# Designing a minibinder for an AraC/XylS-type helix-turn-helix protein

The target is an HTH araC/xylS-type domain-containing protein from Mycobacteriales.

Target sequence: MRVVLDAASAPSGLRKAVAFIEAEAARPIRLADIVAASGVGARALQYDFVRHLHTTPTRYLRSVRFERAHRELQAADPQRETVASIAARWGFSSPGRFATQYRSIYGRSPRVTRSGRLWSDRTTAVSAENE

Starting binder: DEEREIMLELLSMSDSGFQELMELLRELIEEAAEEAEDGDEEAAEQARELRELYEQFESYYQYKRENFAQ

In silico complex, binder last:
Amino acid sequence: MRVVLDAASAPSGLRKAVAFIEAEAARPIRLADIVAASGVGARALQYDFVRHLHTTPTRYLRSVRFERAHRELQAADPQRETVASIAARWGFSSPGRFATQYRSIYGRSPRVTRSGRLWSDRTTAVSAENE
Amino acid sequence: DEEREIMLELLSMSDSGFQELMELLRELIEEAAEEAEDGDEEAAEQARELRELYEQFESYYQYKRENFAQ
Repeated sequence: MRVVLDAASAPSGLRKAVAFIEAEAARPIRLADIVAASGVGARALQYDFVRHLHTTPTRYLRSVRFERAHRELQAADPQRETVASIAARWGFSSPGRFATQYRSIYGRSPRVTRSGRLWSDRTTAVSAENE
Repeated sequence: DEEREIMLELLSMSDSGFQELMELLRELIEEAAEEAEDGDEEAAEQARELRELYEQFESYYQYKRENFAQ
């Protein structure tokens, strides 16, 4: 659930920060790392995120991490990977909060998403299309 | 300087655009505060930084109104 950044009109510091977040989301990066990658000060970067993306750098990072976790849940073998282990891989420290926020974003629990491929022969032509 | 550029953008902003921005900031602050309550230490710092930004924006807007009224 991300606002798409229009690269032609975006400030260059914002573009650098977004690219850094997209490239490094699996790593334990912190706000200070995002600020450093942007080449602008923290105040200006926060303003640019709010102004152009209607979010913050750390919320943007979290949204990228949710998308990546979502894709891993969709591809997971439910007998080999847990919701908690996938969430932890992407830096989510609270499995309960992860599940609550995930459901708010994707309309179904991460447990359901993880096992959805194994249940696909129930043949709902399913609208799990919002990734 | 970056803060001057921010101030100039805010000065060009309509009253309704500014109010929408401030409402968005309040929502982001609330969410970060909730995450901090759940033990996310970086969310606590994020909430602090957003509150500072909110106060700065109010200050710039007050400056605009005072100079416009004169």

None of these binders has been made or tested, so all structures and binding effects are predictions.

## 1. Leu24→Met + Glu49→Met

Problem: Is a binder carrying Leu24→Met + Glu49→Met predicted to bind at least as well as its parent, the best design so far?

Solution: Yes, it roughly matches the parent, which stays. Met24 in helix 2 rests on target Val50 and His54, as leucine does. Met49 in helix 3 settles against target Leu31 and Gln46, which glutamate only grazes, but the added contact brings no net gain.

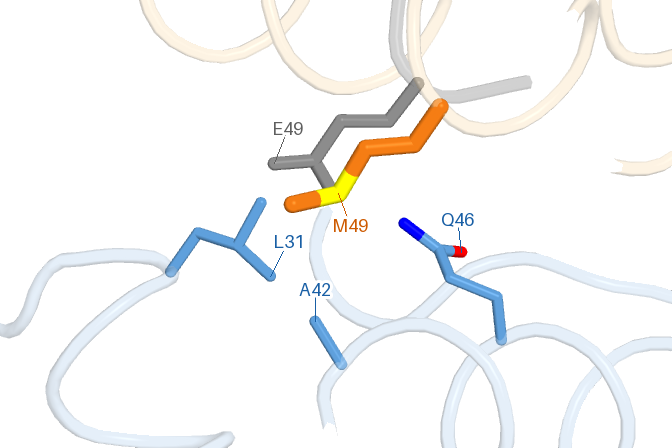
Glu49→Met beside target Leu31, Ala42 and Gln46, with the old side chain gray, the new one orange and the target's residues blue. Only one of the repeated predictions is pictured each time, with dashes for its possible hydrogen bonds; the description keeps to bonds found in a majority of the models.

## 2. Leu50→Lys

Problem: How would binding shift with Leu50→Lys?

Solution: It would likely weaken sharply, so Leu50 stays. This helix 3 leucine lies against target Thr56, whereas the mutant has no reliably modelled binding position. A positive charge is probably hard to accommodate here, facing an arginine-rich surface.

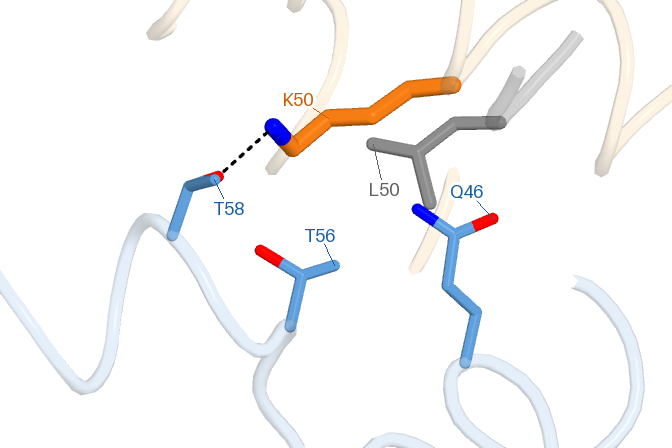
Leu50→Lys near target Gln46, Thr56 and Thr58.

## 3. Leu24→Asp + Gln46→Gly

Problem: How does Leu24→Asp + Gln46→Gly compare with the parent in predicted affinity?

Solution: It falls short and is dropped. Asp24 trades nonpolar contact with target Val50 and His54 for a hydrogen bond to that histidine. Gly46 in helix 3 loses the glutamine's hydrogen bonds to target Gln46 and Thr58 and its contact with Thr56. Binder Ile6 also leaves target Ala44. Either mutation could be responsible, and glycine may additionally loosen the helix.

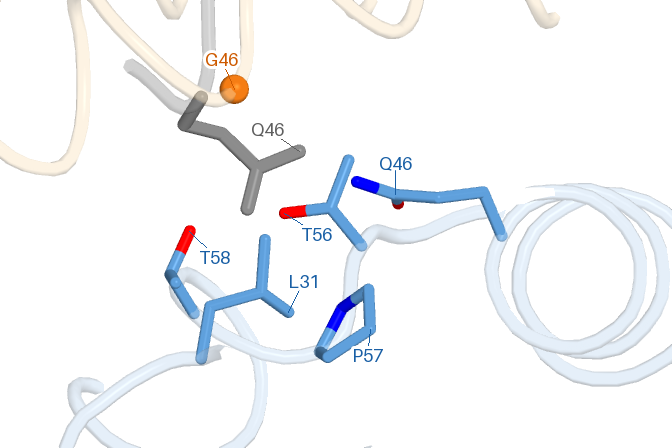
Gln46→Gly near target Gln46, Thr56 and Thr58.

## 4. Arg65→Gln

Problem: Does Arg65→Gln leave predicted binding better or worse?

Solution: Neither, and the parent stays. Neither residue makes lasting contact with the target from this end of helix 3. A distant salt bridge between binder Glu3 and target Arg43 disappears at no evident cost.

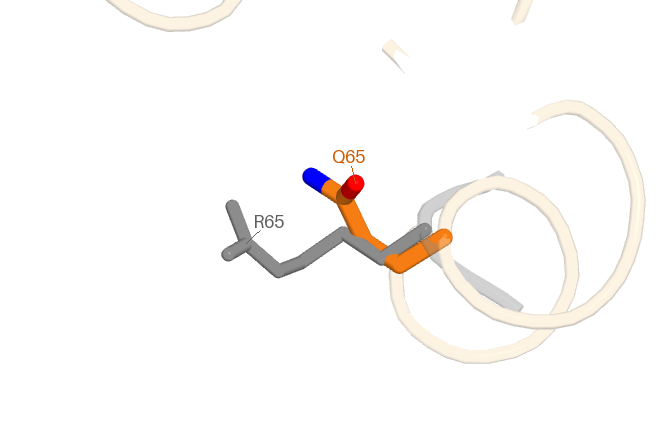
Arg65→Gln, with no target residue near enough to draw.

## 5. Asp38→Glu

Problem: Is Asp38→Glu expected to do at least as well as the parent?

Solution: Yes, it is about level, and Asp38 is retained. The helix 2 aspartate leans on target Arg97 and forms a salt bridge with it, while the longer glutamate only brushes it. That pairing seems to contribute little.

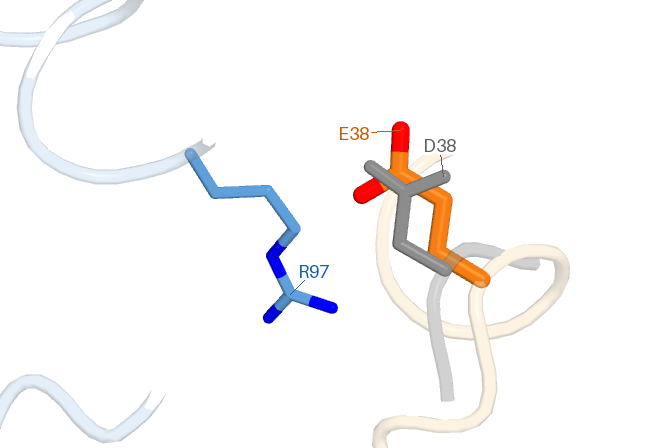
Asp38→Glu beside target Arg97.

## 6. Ile6→Met

Problem: What would Ile6→Met do to binding?

Solution: Binding would probably not shift, so Ile6 stays. In helix 1, isoleucine touches target Ala44 and Tyr47. Methionine keeps only Tyr47, and binder Glu3 again loses its salt bridge to target Arg43. Either nonpolar side chain apparently serves against the tyrosine.

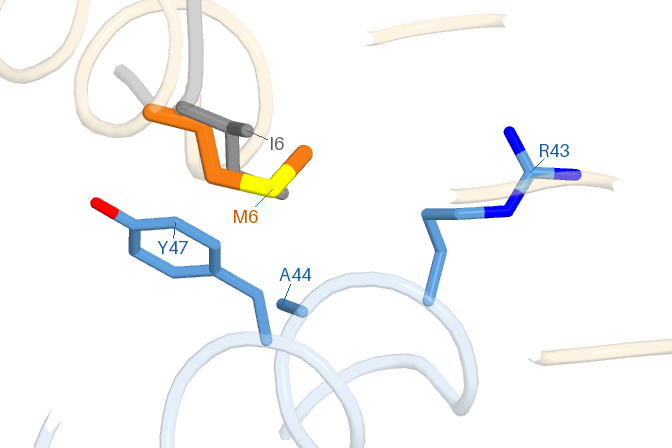
Ile6→Met near target Arg43, Ala44 and Tyr47.

## 7. Leu53→Val

Problem: How does the predicted affinity of Leu53→Val compare with the parent's?

Solution: It is lower, so Leu53 stays. Both side chains reach from helix 3 to target Arg43 and Gln46, so the contacts do not explain the loss. Valine may fill the space less fully, and it generally favors helices less than leucine does.

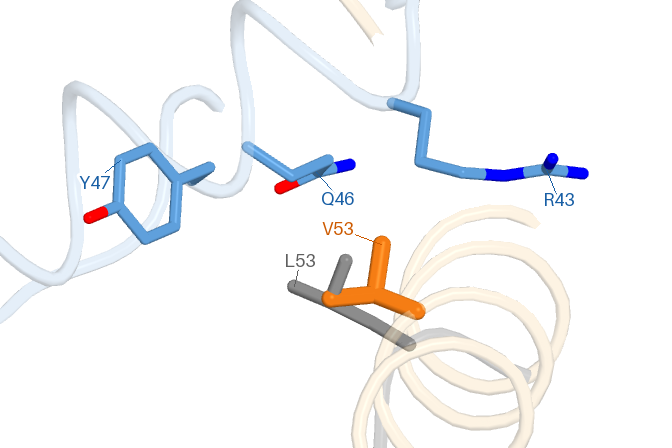
Leu53→Val near target Arg43, Gln46 and Tyr47.

## 8. Gln46→Thr

Problem: Is predicted binding better or worse with Gln46→Thr?

Solution: Better, and this mutant becomes the parent. Threonine keeps the contact with target Thr56 but gives up the hydrogen bonds to target Gln46 and Thr58. Binder Leu50 also slips off target Thr56, and binder Gln56 rests less on target Arg43. These losses cannot explain a gain, though a compact side chain may simply fit better.

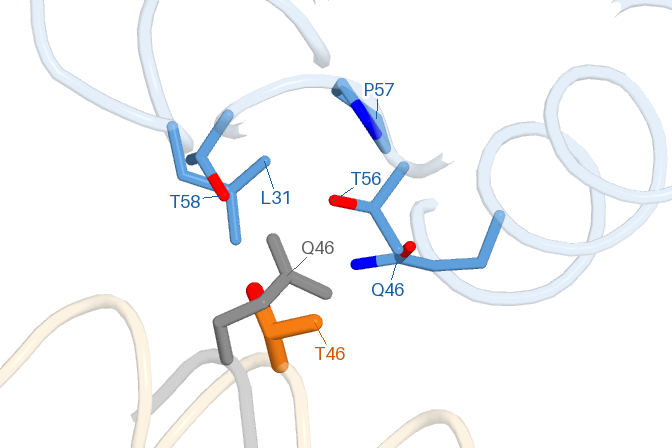
Gln46→Thr near target Gln46, Thr56 and Thr58.

## 9. Glu42→Gln + Glu49→Phe

Problem: Does Glu42→Gln + Glu49→Phe at least equal the parent's predicted binding?

Solution: No, it falls short and is set aside. In helix 3, neutral Gln42 keeps the hydrogen bond to the backbone of target Leu31 but loses both the packing against that residue and the salt bridge to target Arg30. Phe49 adds target Arg43 to its existing Gln46 contact, while binder Leu53 leaves target Tyr47. The missing charge is a plausible cause, but so is the bulky ring.

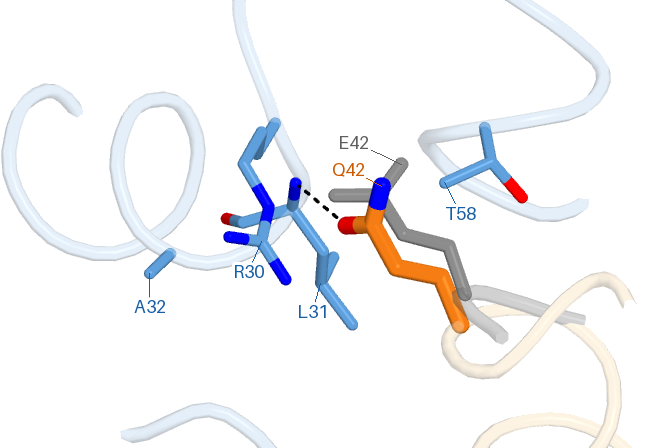
Glu42→Gln near target Arg30, Leu31 and Thr58.

## 10. Glu42→Tyr

Problem: How would binding respond to Glu42→Tyr?

Solution: It would likely weaken, so Glu42 stays. Tyrosine lies against target Ile29, Arg30 and Thr58 and hydrogen-bonds to the backbone of Ile29 and Arg30. These contacts apparently cannot replace the glutamate's salt bridge to Arg30 and its hold on target Leu31.

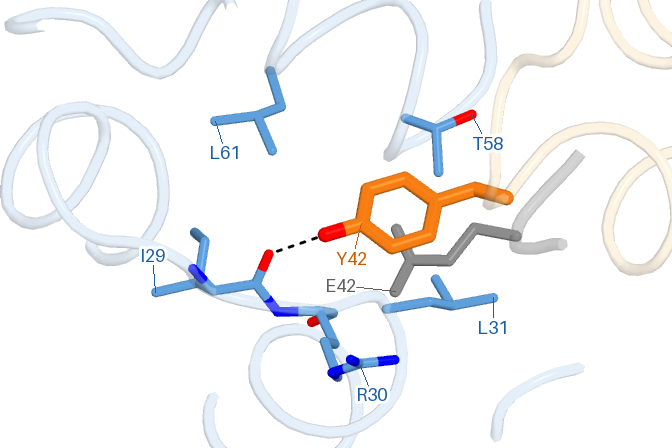
Glu42→Tyr near target Ile29, Arg30, Leu31 and Thr58.

## 11. Glu9→Phe + Thr46→Glu

Problem: Where does Glu9→Phe + Thr46→Glu stand against the parent in predicted affinity?

Solution: Far below it, and the mutant is dropped. Phe9 in helix 1 leans on target Arg51 but forfeits the glutamate's salt bridge to it and hydrogen bond to target Tyr47. Glu46 swaps contact with target Thr56 for a hydrogen bond to Thr58. Binder Leu50 regains target Thr56, and binder Glu45 leaves target Leu31. The blame cannot be divided between the mutations.

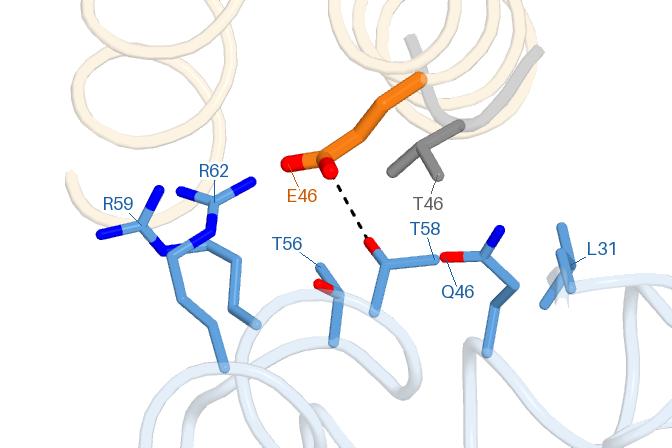
Thr46→Glu near target Gln46, Thr56 and Thr58.

## 12. Glu9→Phe + Glu52→Tyr

Problem: Does Glu9→Phe + Glu52→Tyr make predicted binding better or worse?

Solution: Much worse, so the parent stays. Phe9 again replaces polar bonds with packing on target Arg51, and Tyr52 in helix 3 touches target Arg43 without the former salt bridge. Binder Glu49 picks up a bridge to Arg43 and binder Leu50 regains target Thr56, to no avail. Phe9, shared with the previous mutant, is the main suspect, although it is never tried alone.

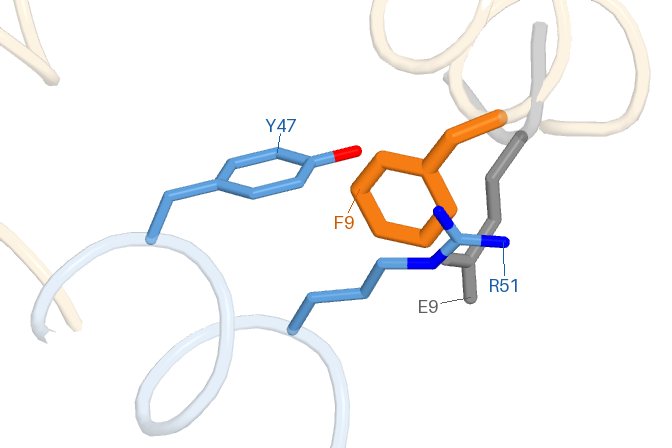
Glu9→Phe near target Tyr47 and Arg51, with the old binder overlaid on the new pose.

## 13. Phe57→Tyr

Problem: Is Phe57→Tyr predicted to bind at least as well as the parent?

Solution: No, it falls far short, and Phe57 stays. Both rings meet target Tyr47 from helix 3, and binder Leu50 even regains target Thr56, so the contacts leave the drop unexplained. The added hydroxyl may be crowded, or buried without a hydrogen-bond partner.

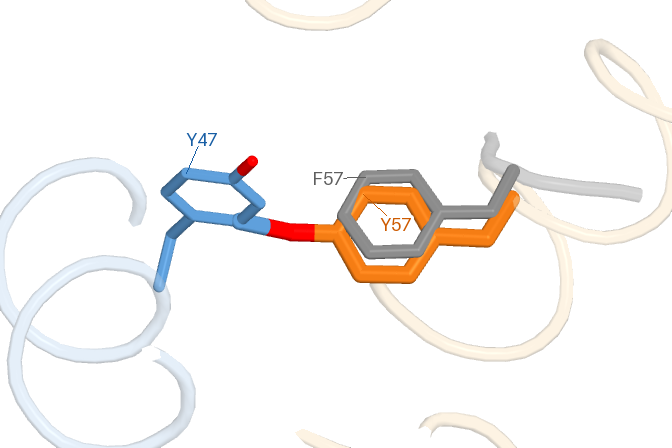
Phe57→Tyr beside target Tyr47.

## 14. Glu42→Asp

Problem: How would binding shift with Glu42→Asp?

Solution: It would probably strengthen, making this the new parent. Aspartate keeps the packing against target Arg30 and Leu31, the salt bridge and the backbone hydrogen bond. Binder Glu41 now also pairs with target Arg30, and binder Glu9 settles against target Arg51. The shorter acid may draw this end of helix 3 closer to the target loop.

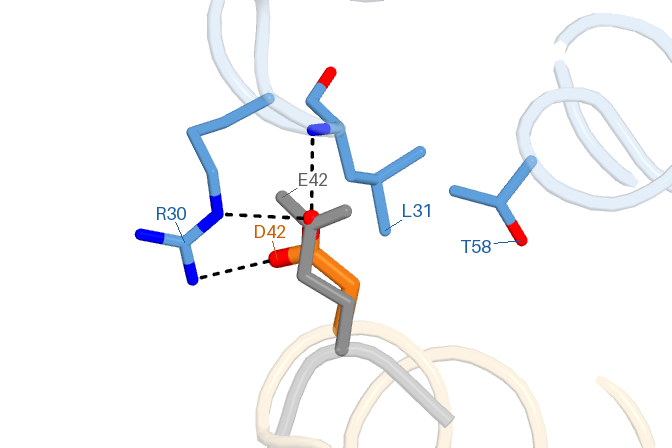
Glu42→Asp near target Arg30, Leu31 and Thr58.

## 15. Glu31→Asn + Gln56→Tyr

Problem: How does Glu31→Asn + Gln56→Tyr compare with the parent in predicted affinity?

Solution: It matches closely and is not carried forward. Asn31 in helix 2 touches target Arg59 but loses the salt bridges to Arg59 and Arg62. Tyr56 in helix 3 gives up a faint contact with target Arg43. Binder Glu9 and Leu28 also stop packing against target Arg51 and Arg59, respectively. The lost bridges seem dispensable, unless the mutations offset each other.

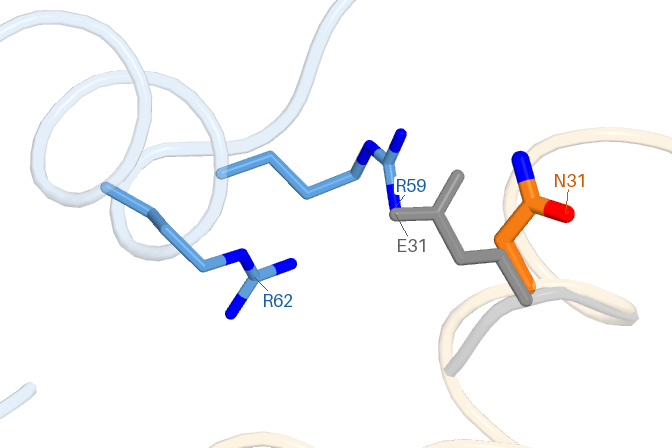
Glu31→Asn near target Arg59 and Arg62.

## 16. Asp42→Ala

Problem: Is the binder expected to bind better or worse with Asp42→Ala?

Solution: Worse, so Asp42 stays. Alanine only grazes target Thr58 and loses the hold on target Arg30 and Leu31, and binder Glu41 loses its bridge to Arg30 too. Together with the other mutants here, this suggests the site prefers an acid.

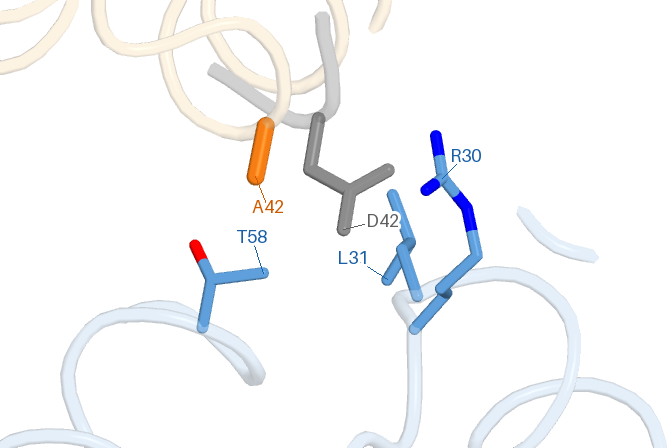
Asp42→Ala near target Arg30, Leu31 and Thr58.

## 17. Glu9→Asp + Leu28→Phe

Problem: Does Glu9→Asp + Leu28→Phe reach the parent's predicted binding?

Solution: Yes, and surpasses it, becoming the parent. Asp9 keeps the hydrogen bond to target Tyr47 and salt bridge to Arg51, with less packing. Phe28 in helix 2 covers target Thr55, Thr56 and Arg59 like leucine, and extends to Val50 and His54. Binder Glu2 gains contact with target Val40 and Gly41, and binder Glu3 pairs with target Arg43, while binder Leu53 leaves target Gln46. The ring's wider coverage may help, but neither mutation is isolated.

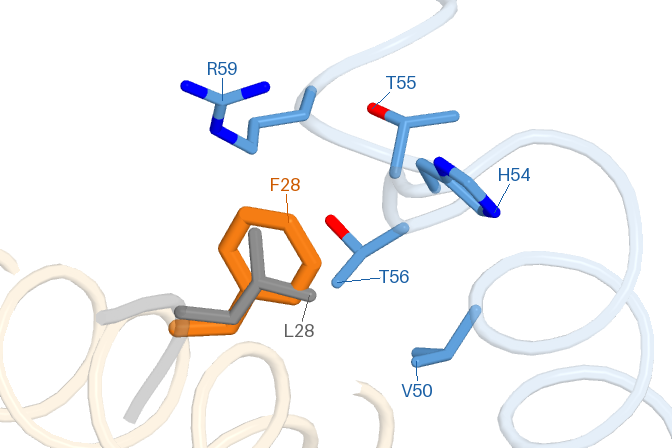
Leu28→Phe near target Val50, His54, Thr55, Thr56 and Arg59.

## 18. Asp9→Glu + Glu20→Ser

Problem: What would Asp9→Glu + Glu20→Ser do to binding?

Solution: Binding would probably not shift, so the parent stays. Glu9 keeps the polar bonds to target Tyr47 and Arg51 and adds packing on both. Ser20 in helix 2 loses a marginal contact with target His54. Binder Glu49 moves from target Gln46 to Arg43, which gains contact with binder Glu52 but loses its hydrogen bond to binder Gln56. Either acid seems to suit position 9, hinting that Phe28 drives the previous gain.

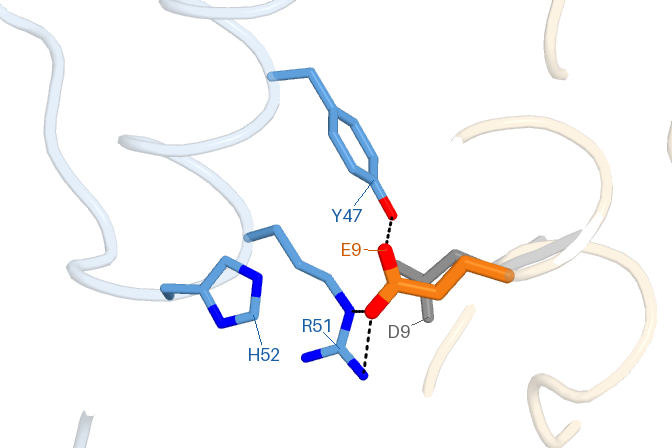
Asp9→Glu near target Tyr47, Arg51 and His52.

## What this target wants from a binder

The best design carries Glu9→Asp + Leu28→Phe + Glu42→Asp + Gln46→Thr. It is predicted to bind far better than the starting binder, with a confidently modelled interface.

Final binder: DEEREIMLDLLSMSDSGFQELMELLREFIEEAAEEAEDGDEDAAETARELRELYEQFESYYQYKRENFAQ

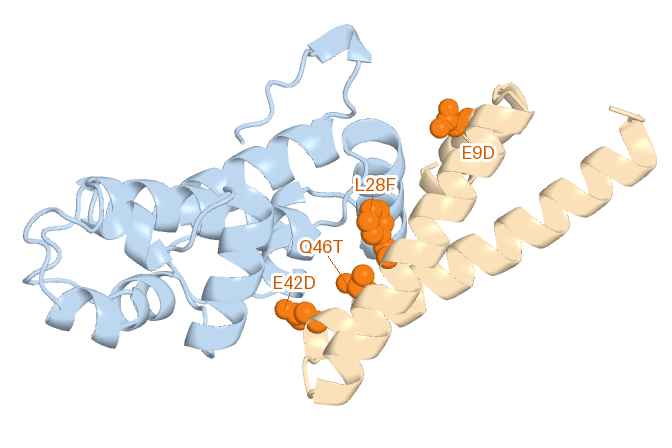
The final complex, with the target pale blue, the binder pale orange and side chains that differ from the start as orange spheres.

The predictions favor a nonpolar center flanked by acids. Binder Phe28 and Leu24 cover the patch around target Val50 and His54, and binder Leu53, Phe57 and Ile6 gather around target Tyr47. Methionine appears tolerated at binder positions 6 and 24. Compact threonine is the best residue tried at binder position 46, beside target Gln46.

The acids that seem to matter most are at binder position 42, preferably aspartate, facing target Arg30 and the Leu31 backbone, and at position 9, where aspartate or glutamate engages target Tyr47 and Arg51. Salt bridges from binder positions 3, 31 and 38 look less important.

The predictions argue against lysine at binder position 50, valine at 53, tyrosine at 57 and uncharged residues at 42. Phenylalanine at 9 is also best avoided, though that evidence comes only from paired mutations.